A nanobody against a peptidoglycan binding-like protein

We started from a nanobody of 122 residues, modelled with its CDR2 against a helical face of a peptidoglycan binding-like domain-containing protein from Paracoccaceae, and its CDR3 reaching the neighbouring loops. Every structure and binding outcome here was computed from models, with nothing measured.

The target: MINRRNILISAPAALLCAHAATAQSAGVTVEEVRAVFEQRDRGTRMMAQRGLQGEGYYTGPIDGAWGPGTAEAYRKLIASPRYQRHASGWTWSREAQVIDTLLFLNSDAFL

The starting binder: QVQLQESGGGLVQAGGSLRLSCAASGTTLSIKTVGWYRQAPGKERELVAGIYTLGITVYADSVKGRFTISRDNAKNTVYLQMNSLKPEDTAVYYCAVRKYNTLGSPDRALYWGQGTQVTVSS

A model of the two together, with the target as the first chain:
């Protein structure tokens, strides 16, 4: 009678490359948003705060001043699933990504 | 229906200038975000410059300081002034109207123009 063969299950030594994008996976930061926010005129800064207020992220004054409330509101925006779905496909310059983040809640499509 | 017509392309020597125009009908560019993109043969379409509804402008690093995007609301037209042109600026240039606030994904543009060829010779 012919010999029986065991089924050999081999698990290849797969390298986990999940960290290949770790350095570039740092998304737009609140500090980067602050930098471009402060370069805008007061009307634009107030409009950005109104967008954050309208989404429920911001409860402070609409005065165009960057404070802890505006910073926390952008942290909430950046962490949100809706923002993350948009940002995951961004492949152009960092400056454009930061401006897209600043204006996210005031786009024609969002409003 | 929306139509975008680019014009102003052509052949120019390195160091020269061109001004591209994107004239729109069926939509009002003053209330939209508009981008200029370019595609060289065998390359992906890339953002060159964008202008948001409030006049905020963004540029690719490779063109910053040489190119200027602007809008003329009376003519419903967006322009790209290209100075100090280099051979690597050779591409077909497209304008696009965006429905979303992002300029980075060309496949998300609402409307595209037909393109205008820019060729920069050395």
């Amino acid at each position: 009678m012919i010999n029986r063969r065991n089924i050999l299950i081999s698990a290849p030594a797969a390298l986990l490359c999940a960290h290949a994008a770790t350095a570039q996976s740092a998304g737009v930061t609140v500090e980067e948003v602050r930098a471009v926010f402060e370069q805008r005129d007061r009307g634009t800064r107030m409009m950005a705060q109104r967008g954050l207020q309208g989404e429920g992220y911001y409860t402070g004054p609409i005065d165009g001043a960057w404070g802890p409330g505006t910073a926390e509101a952008y942290r909430k925006l950046i962490a949100s699933p809706r923002y993350q779905r948009h940002a995951s496909g961004w492949t152009w310059s960092r400056e454009a990504q930061v401006i897209d983040t600043l204006l996210f809640l005031n786009s024609d499509a969002f409003l | 229906q929306v139509q975008l017509q680019e014009s102003g392309g052509g052949l120019v020597q390195a160091g020269g200038s061109l001004r591209l125009s994107c004239a729109a009908s069926g939509t009002t560019l003053s209330i939209k975000t508009v981008g200029w993109y370019r595609q060289a043969p065998g390359k992906e379409r890339e953002l060159v410059a964008g202008i948001y509804t409030l006049g905020i402008t963004v540029y690719a690093d490779s063109v910053k300081g040489r190119f200027t995007i602007s809008r003329d609301n009376a003519k419903n037209t967006v322009y790209l002034q290209m100075n100090s042109l280099k051979p690597e600026d050779t591409a077909v240039y497209y304008c696009a109207v965006r429905k979303y606030n992002t300029l980075g994904s060309p496949d998300r543009a609402l409307y595209w123009g037909q393109g205008t060829q820019v060729t920069v010779s050395s």

Numbering runs sequentially along each chain, without an antibody scheme, and every change is in the binder. In CDR2, Y52 and I56 lay against target I99 and L103, and Y52 also hydrogen-bonded to target D100. Binder L54 touched target M47, and binder V58 met target A96 and I99. CDR3 ran past target W90, S107 and A109, while binder K32 and K64 formed salt bridges with target D108 and E95, respectively. Each candidate was compared with the parent sequence, meaning the best design up to that point.

1. Once Y52P, L54I and Y100F were made, binding was expected to fall far below that of the parent sequence. No reliable pose emerged. Proline could supply neither Y52's aromatic ring nor its hydrogen bond to target D100, a plausible cost, though the accompanying changes beside target M47 and A109 may have contributed.

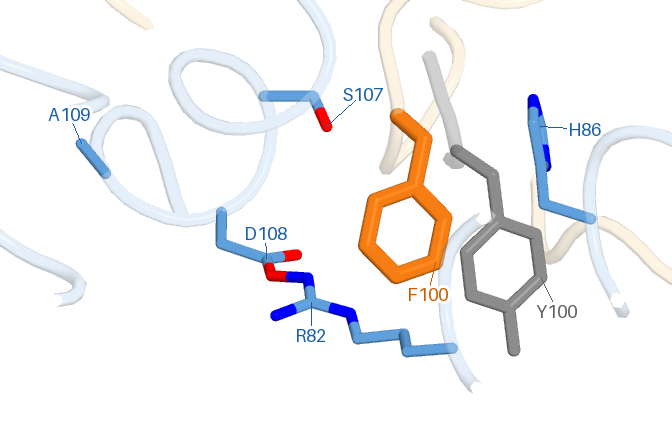
Y100F is shown near target H86, D108 and A109, with the old side chain gray, the new one orange and target residues blue. In every panel, a dashed line is a polar contact in that particular model; the description keeps to bonds found in a majority of the models.

2. Carrying Y52K, I56L and N101L, the binder was predicted to interact much more weakly. Its placement was uncertain. Lysine brought a charge to a position that had rested on greasy target I99 and L103, and leucine replaced the polar N101 beside target S107. Either might have been unwelcome.

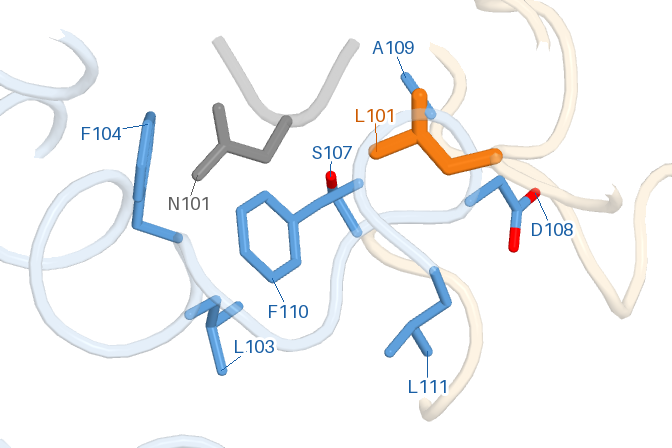
N101L is shown near target L103, F104 and S107, with the variant laid onto the earlier pose.

3. For I56L, L103S and G104D, the computed verdict was an impaired binder. There was no dependable pose to inspect. Binder G104 had grazed target W92 and D100, so an aspartate there might have been crowded, or repelled by the target's own acid.

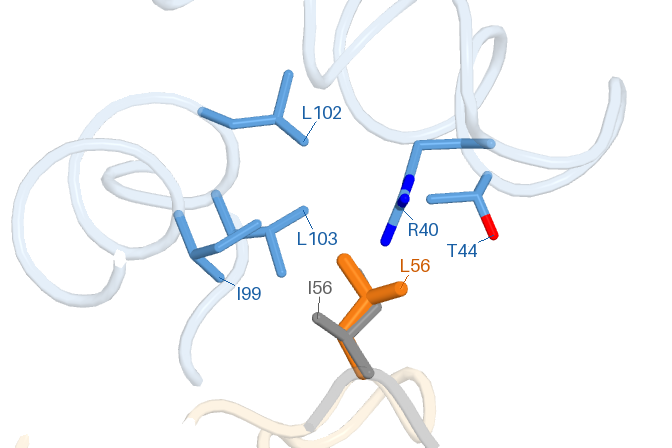
I56L is shown with target R40, I99 and L103.

4. I'd call the combination of L54I, V58T and L103A a predicted loser. The model could not place it with confidence. Threonine kept valine's shape but offered a hydroxyl to nonpolar target A96 and I99, a possible mismatch. Binder L103 had bonded to target D100 through its backbone, which alanine could in principle still do.

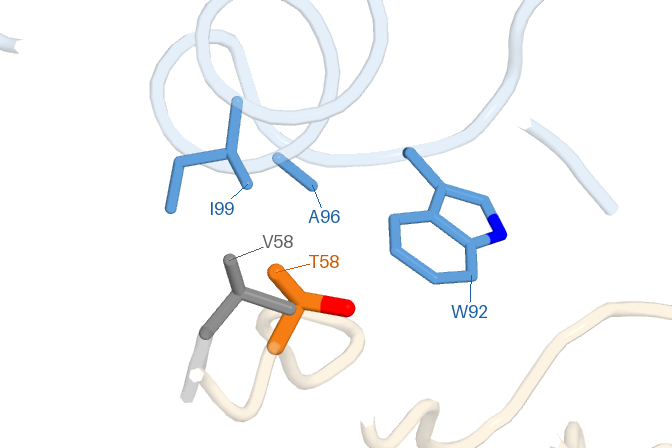
V58T is shown with target W92, A96 and I99.

5. G104F made predicted binding weaker. This single change was enough to leave the pose unresolved. The glycine had only brushed target T91, W92 and D100, and I would infer that the gap there was too small for a phenyl ring.

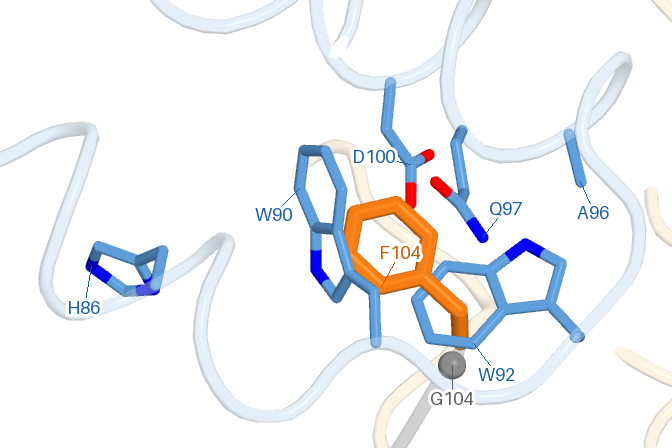
G104F is shown near target W90, W92 and D100, with the variant laid onto the earlier pose.

6. With T28I, R98D and S105E, binding was expected to decrease sharply. No trustworthy pose was found. Binder T28 and R98 had no steady target contact, and S105 merely skimmed target W92, so the contacts did not explain the loss. The added negative charge might have disturbed CDR3 itself.

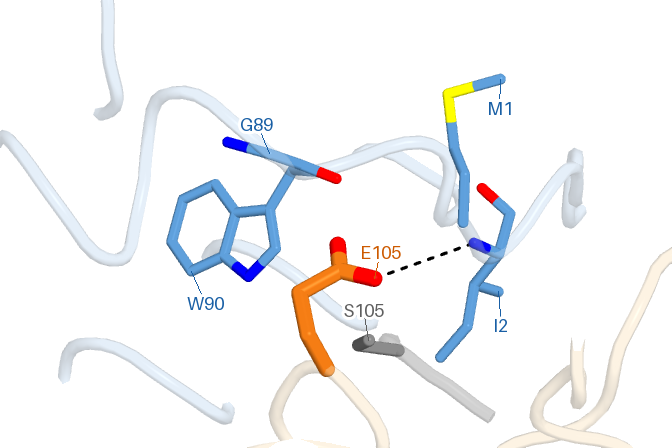
S105E is shown with target G89 and W90.

7. Carrying Y52R alone, the binder formed a far weaker predicted interaction. Again its position was uncertain. Arginine might have seemed a natural partner for target D100, but tyrosine had both bonded to that acid and covered target I99 and L103. A flexible, charged chain apparently could not do both jobs.

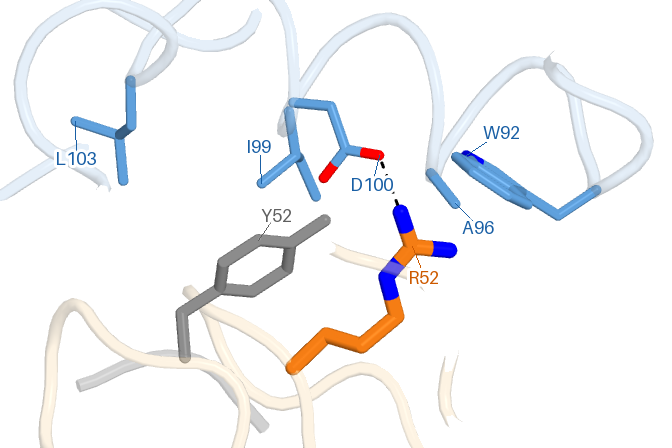
Y52R is shown with target I99, D100 and L103.

8. The candidate with I31L, I56F and G104F was rated an impaired binder by the prediction. It had no convincing pose. G104F had already been costly alone, so we learned little about an aromatic at binder 56, facing target R40, I99 and L103, or about binder 31, which had no steady contact.

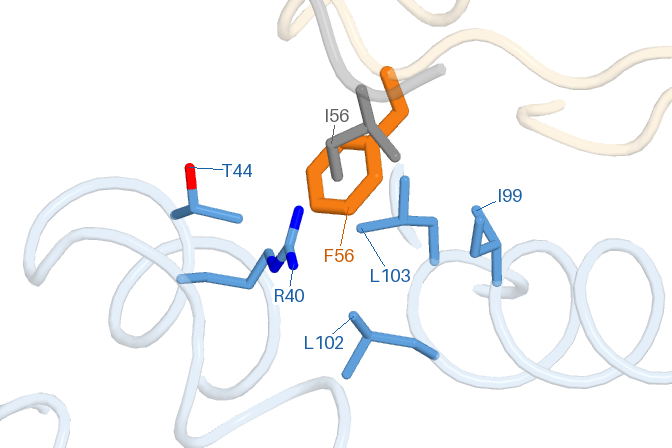
I56F is shown with target R40, I99 and L103.

9. I'd call Y52L, V58W and G104H together a heavy predicted loss. The pose remained in doubt. Leucine preserved greasy character at binder 52 but could not hydrogen-bond to target D100 through its side chain. The other changes put rings where small residues had faced the target, which may have caused crowding.

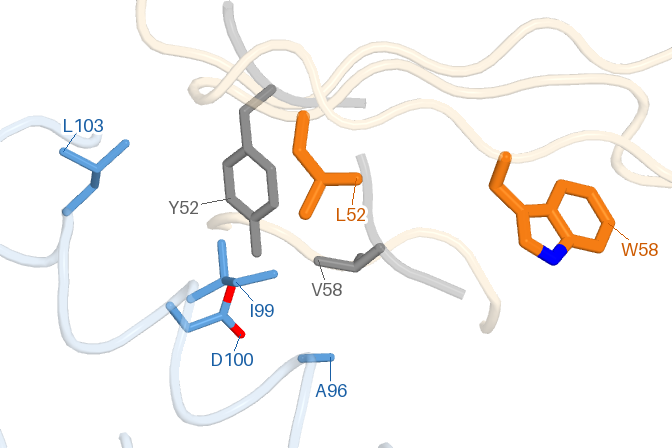
Y52L and V58W are shown with target A96, I99, D100 and L103.

10. Y52V, Y100L and N101W made modelled binding much weaker. No firm placement resulted. Valine lacked the reach and hydroxyl of Y52, although losing the ring against target H86 and A109, or adding bulk beside target S107, could also have mattered. The parent sequence was still the starting design.

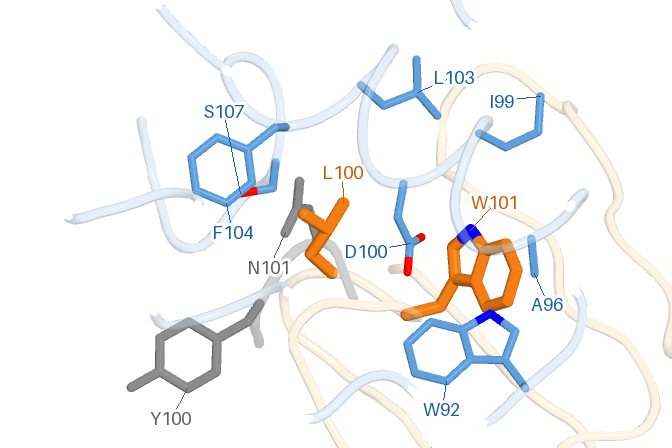
N101W and Y100L are shown with target L103, F104 and S107, with the variant laid onto the earlier pose.

11. Once Y100R, G104A and S105G were introduced, binding was expected to increase greatly. Binder R100 traded tyrosine's packing on target H86 and A109 for a salt bridge and backbone hydrogen bonding with target D108. Where glycine had hardly touched, binder A104 nestled against target W90, A96, Q97 and D100, its backbone bonding to D100. A methyl group seemed to suit that small hollow, and glycine at 105 may have helped the loop settle, though no change was isolated. This became the parent sequence.

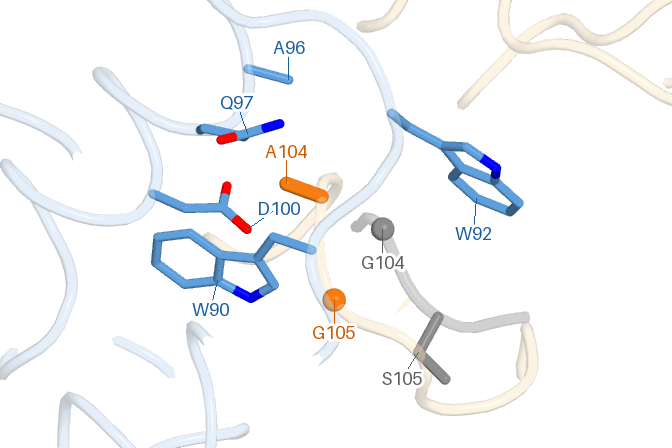
G104A and S105G are shown with target W90, A96, Q97 and D100.

12. Carrying Y52M, T57E and G105V, the binder was predicted to hold the target far less well. The well-defined pose disappeared. In the parent sequence, Y52 hydrogen-bonded to the backbone of target A96 as well as to D100, a role methionine was ill equipped for. Glutamate near target E95 and valine in the CDR3 loop were further suspects.

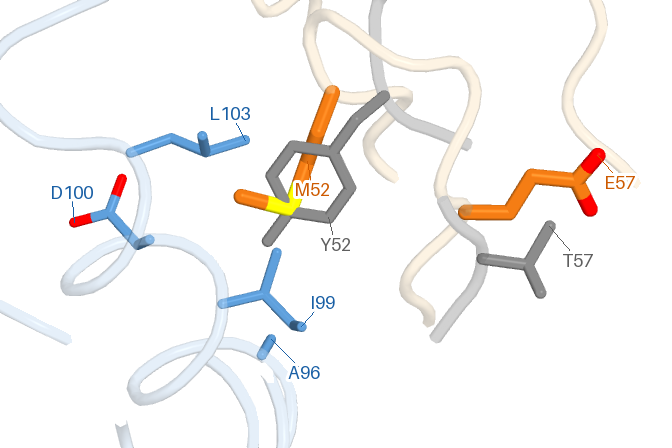
Y52M and T57E are shown with target A96, I99, D100 and L103.

13. For Y59I, the computed verdict was an improved binder. The backbone of this CDR2 tyrosine had bonded to target E95, whereas the isoleucine made no steady target contact, so the contacts did not account for the gain. Perhaps a branched side chain favored the local strand shape. The change was carried forward.

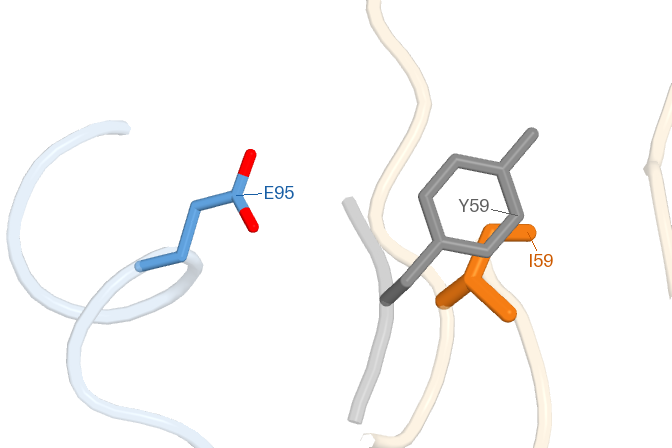
Y59I is shown with target E95.

14. I'd call R100F a substantial loser for predicted binding. Phenylalanine kept a backbone hydrogen bond with target D108 and lay against D108 and A109, but the salt bridge was gone. Binder K99 and N101 also lost contacts, suggesting that, in this parent sequence, arginine helped seat that stretch of CDR3.

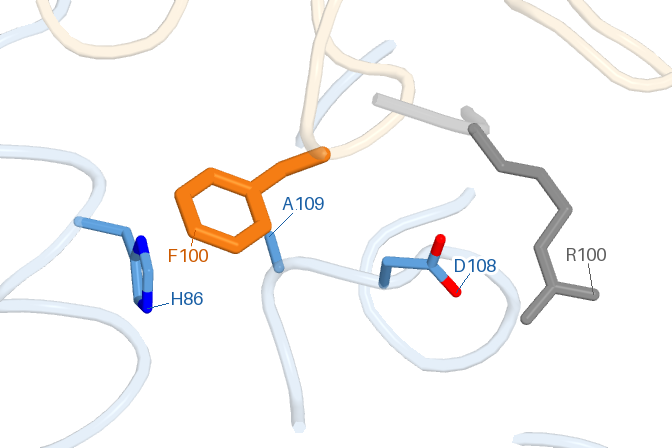
R100F is shown near target H86, D108 and A109, with the old binder laid onto the new pose.

15. I56M made predicted binding about the same. Methionine kept isoleucine's contacts with target R40 and I99 and also reached target L103, while binder R100 lost touch with target S107. Either hydrophobic side chain seemed adequate for this patch, and the parent sequence stayed as it was.

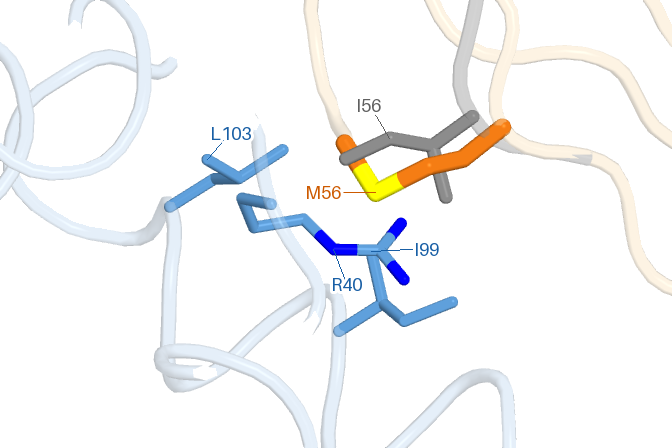
I56M is shown with target R40, I99 and L103.

16. When I56M, V58A and R100F were combined, binding was expected to increase. Methionine again reached target L103, and F100 rested on target D108 and A109 without a salt bridge. Alanine kept valine's contacts with target W92, E95 and A96, while binder I59 gained backbone bonds to target S93 and E95, and binder A60 met target W92. The smaller residue at 58 may have let this strand draw closer. That was tempting, since I56M alone had been neutral and R100F costly, but V58A was never tested by itself. All three entered the parent sequence.

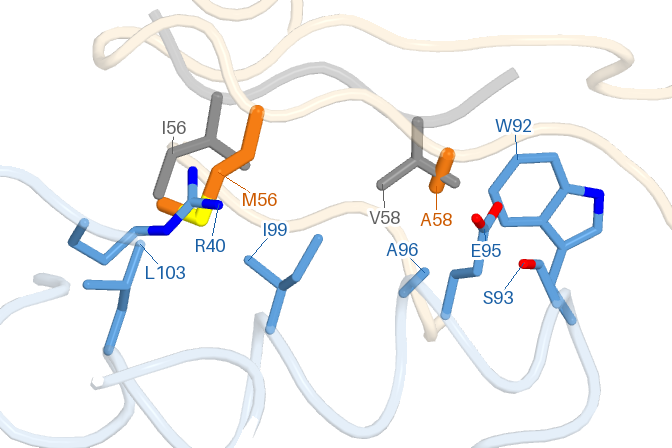
I56M and V58A are shown with target R40, W92, E95, A96, I99 and L103.

17. Carrying F100Y, the binder formed a predicted interaction that roughly matched that of the parent sequence. Both rings lay against target D108 and A109, and the hydroxyl added no evident contact. Phenylalanine was retained.

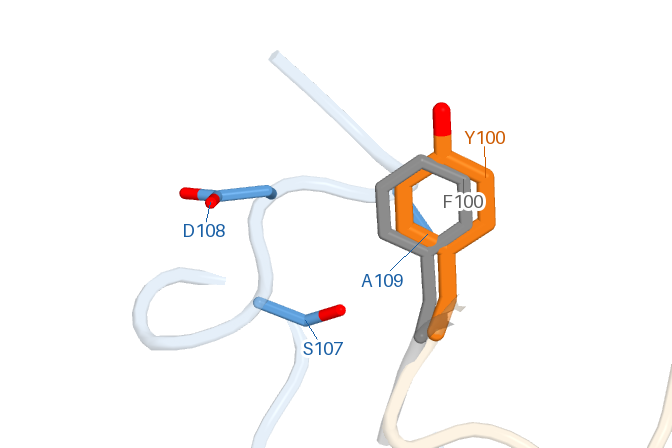
F100Y is shown with target S107, D108 and A109.

18. For A104I, G105A and P106T, the computed verdict was a badly impaired binder. Isoleucine still touched target W90, A96 and Q97, but lost alanine's packing and backbone bond with target D100. Binder 105 and 106 lost their faint contacts, and binder T102 left target F110. Extra bulk may have lifted the loop, though replacing glycine and proline could also have reshaped it.

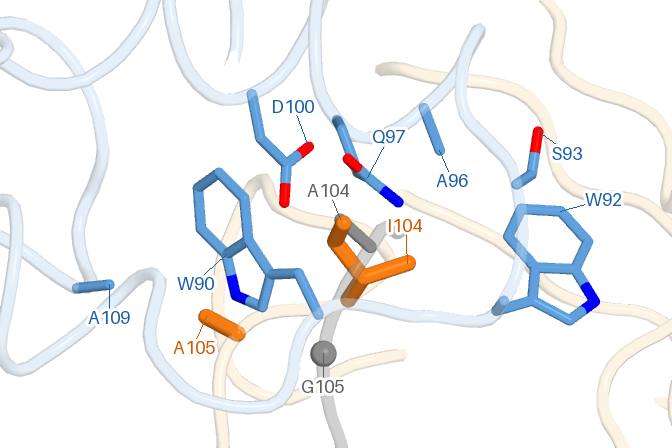
A104I and G105A are shown with target W90, A96, Q97 and D100.

The best design overall was candidate 16, with a confidently modelled interface and predicted binding far better than the start. It carried I56M, V58A, Y59I, Y100F, G104A and S105G.

Its sequence: QVQLQESGGGLVQAGGSLRLSCAASGTTLSIKTVGWYRQAPGKERELVAGIYTLGMTAIADSVKGRFTISRDNAKNTVYLQMNSLKPEDTAVYYCAVRKFNTLAGPDRALYWGQGTQVTVSS

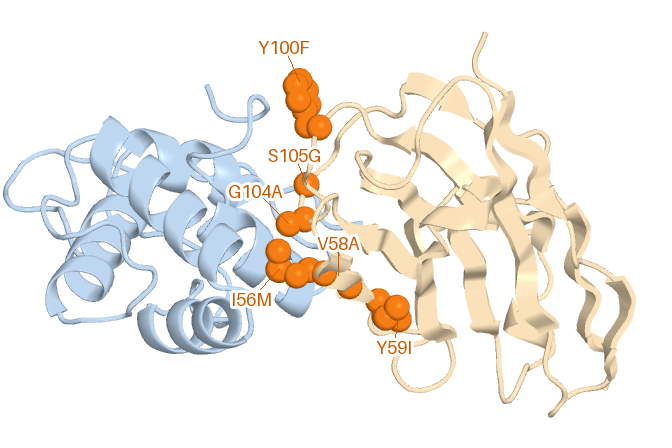
The final complex is shown with the target pale blue, the binder pale orange and side chains that differ from the start as orange spheres.

So what did this target want? The predictions favored a binder gripping the target helix around A96, I99 and D100 with both CDR2 and CDR3. They favored tyrosine at binder 52, offering a ring to target I99 and a hydroxyl for hydrogen bonding. Every candidate that replaced it fared far worse, though only arginine was tested alone. Beside it, they favored hydrophobic cover, with leucine at 54 on target T44 and M47, and isoleucine or methionine at 56 on target R40 and I99.

Small side chains were favored where the backbones came close: alanine at binder 58 near target W92, and alanine at 104, followed by glycine, near target W90 and D100. Each arrived with other changes. Isoleucine was preferred to tyrosine at binder 59, whose final contacts ran through its backbone. Binder 100, facing target D108, depended on context: arginine was strongly preferred before the changes at 56 and 58, while phenylalanine and tyrosine served about equally afterwards. The predictions argued against replacing Y52, putting bulk at 104, or assuming that a change would behave the same way in a different parent sequence.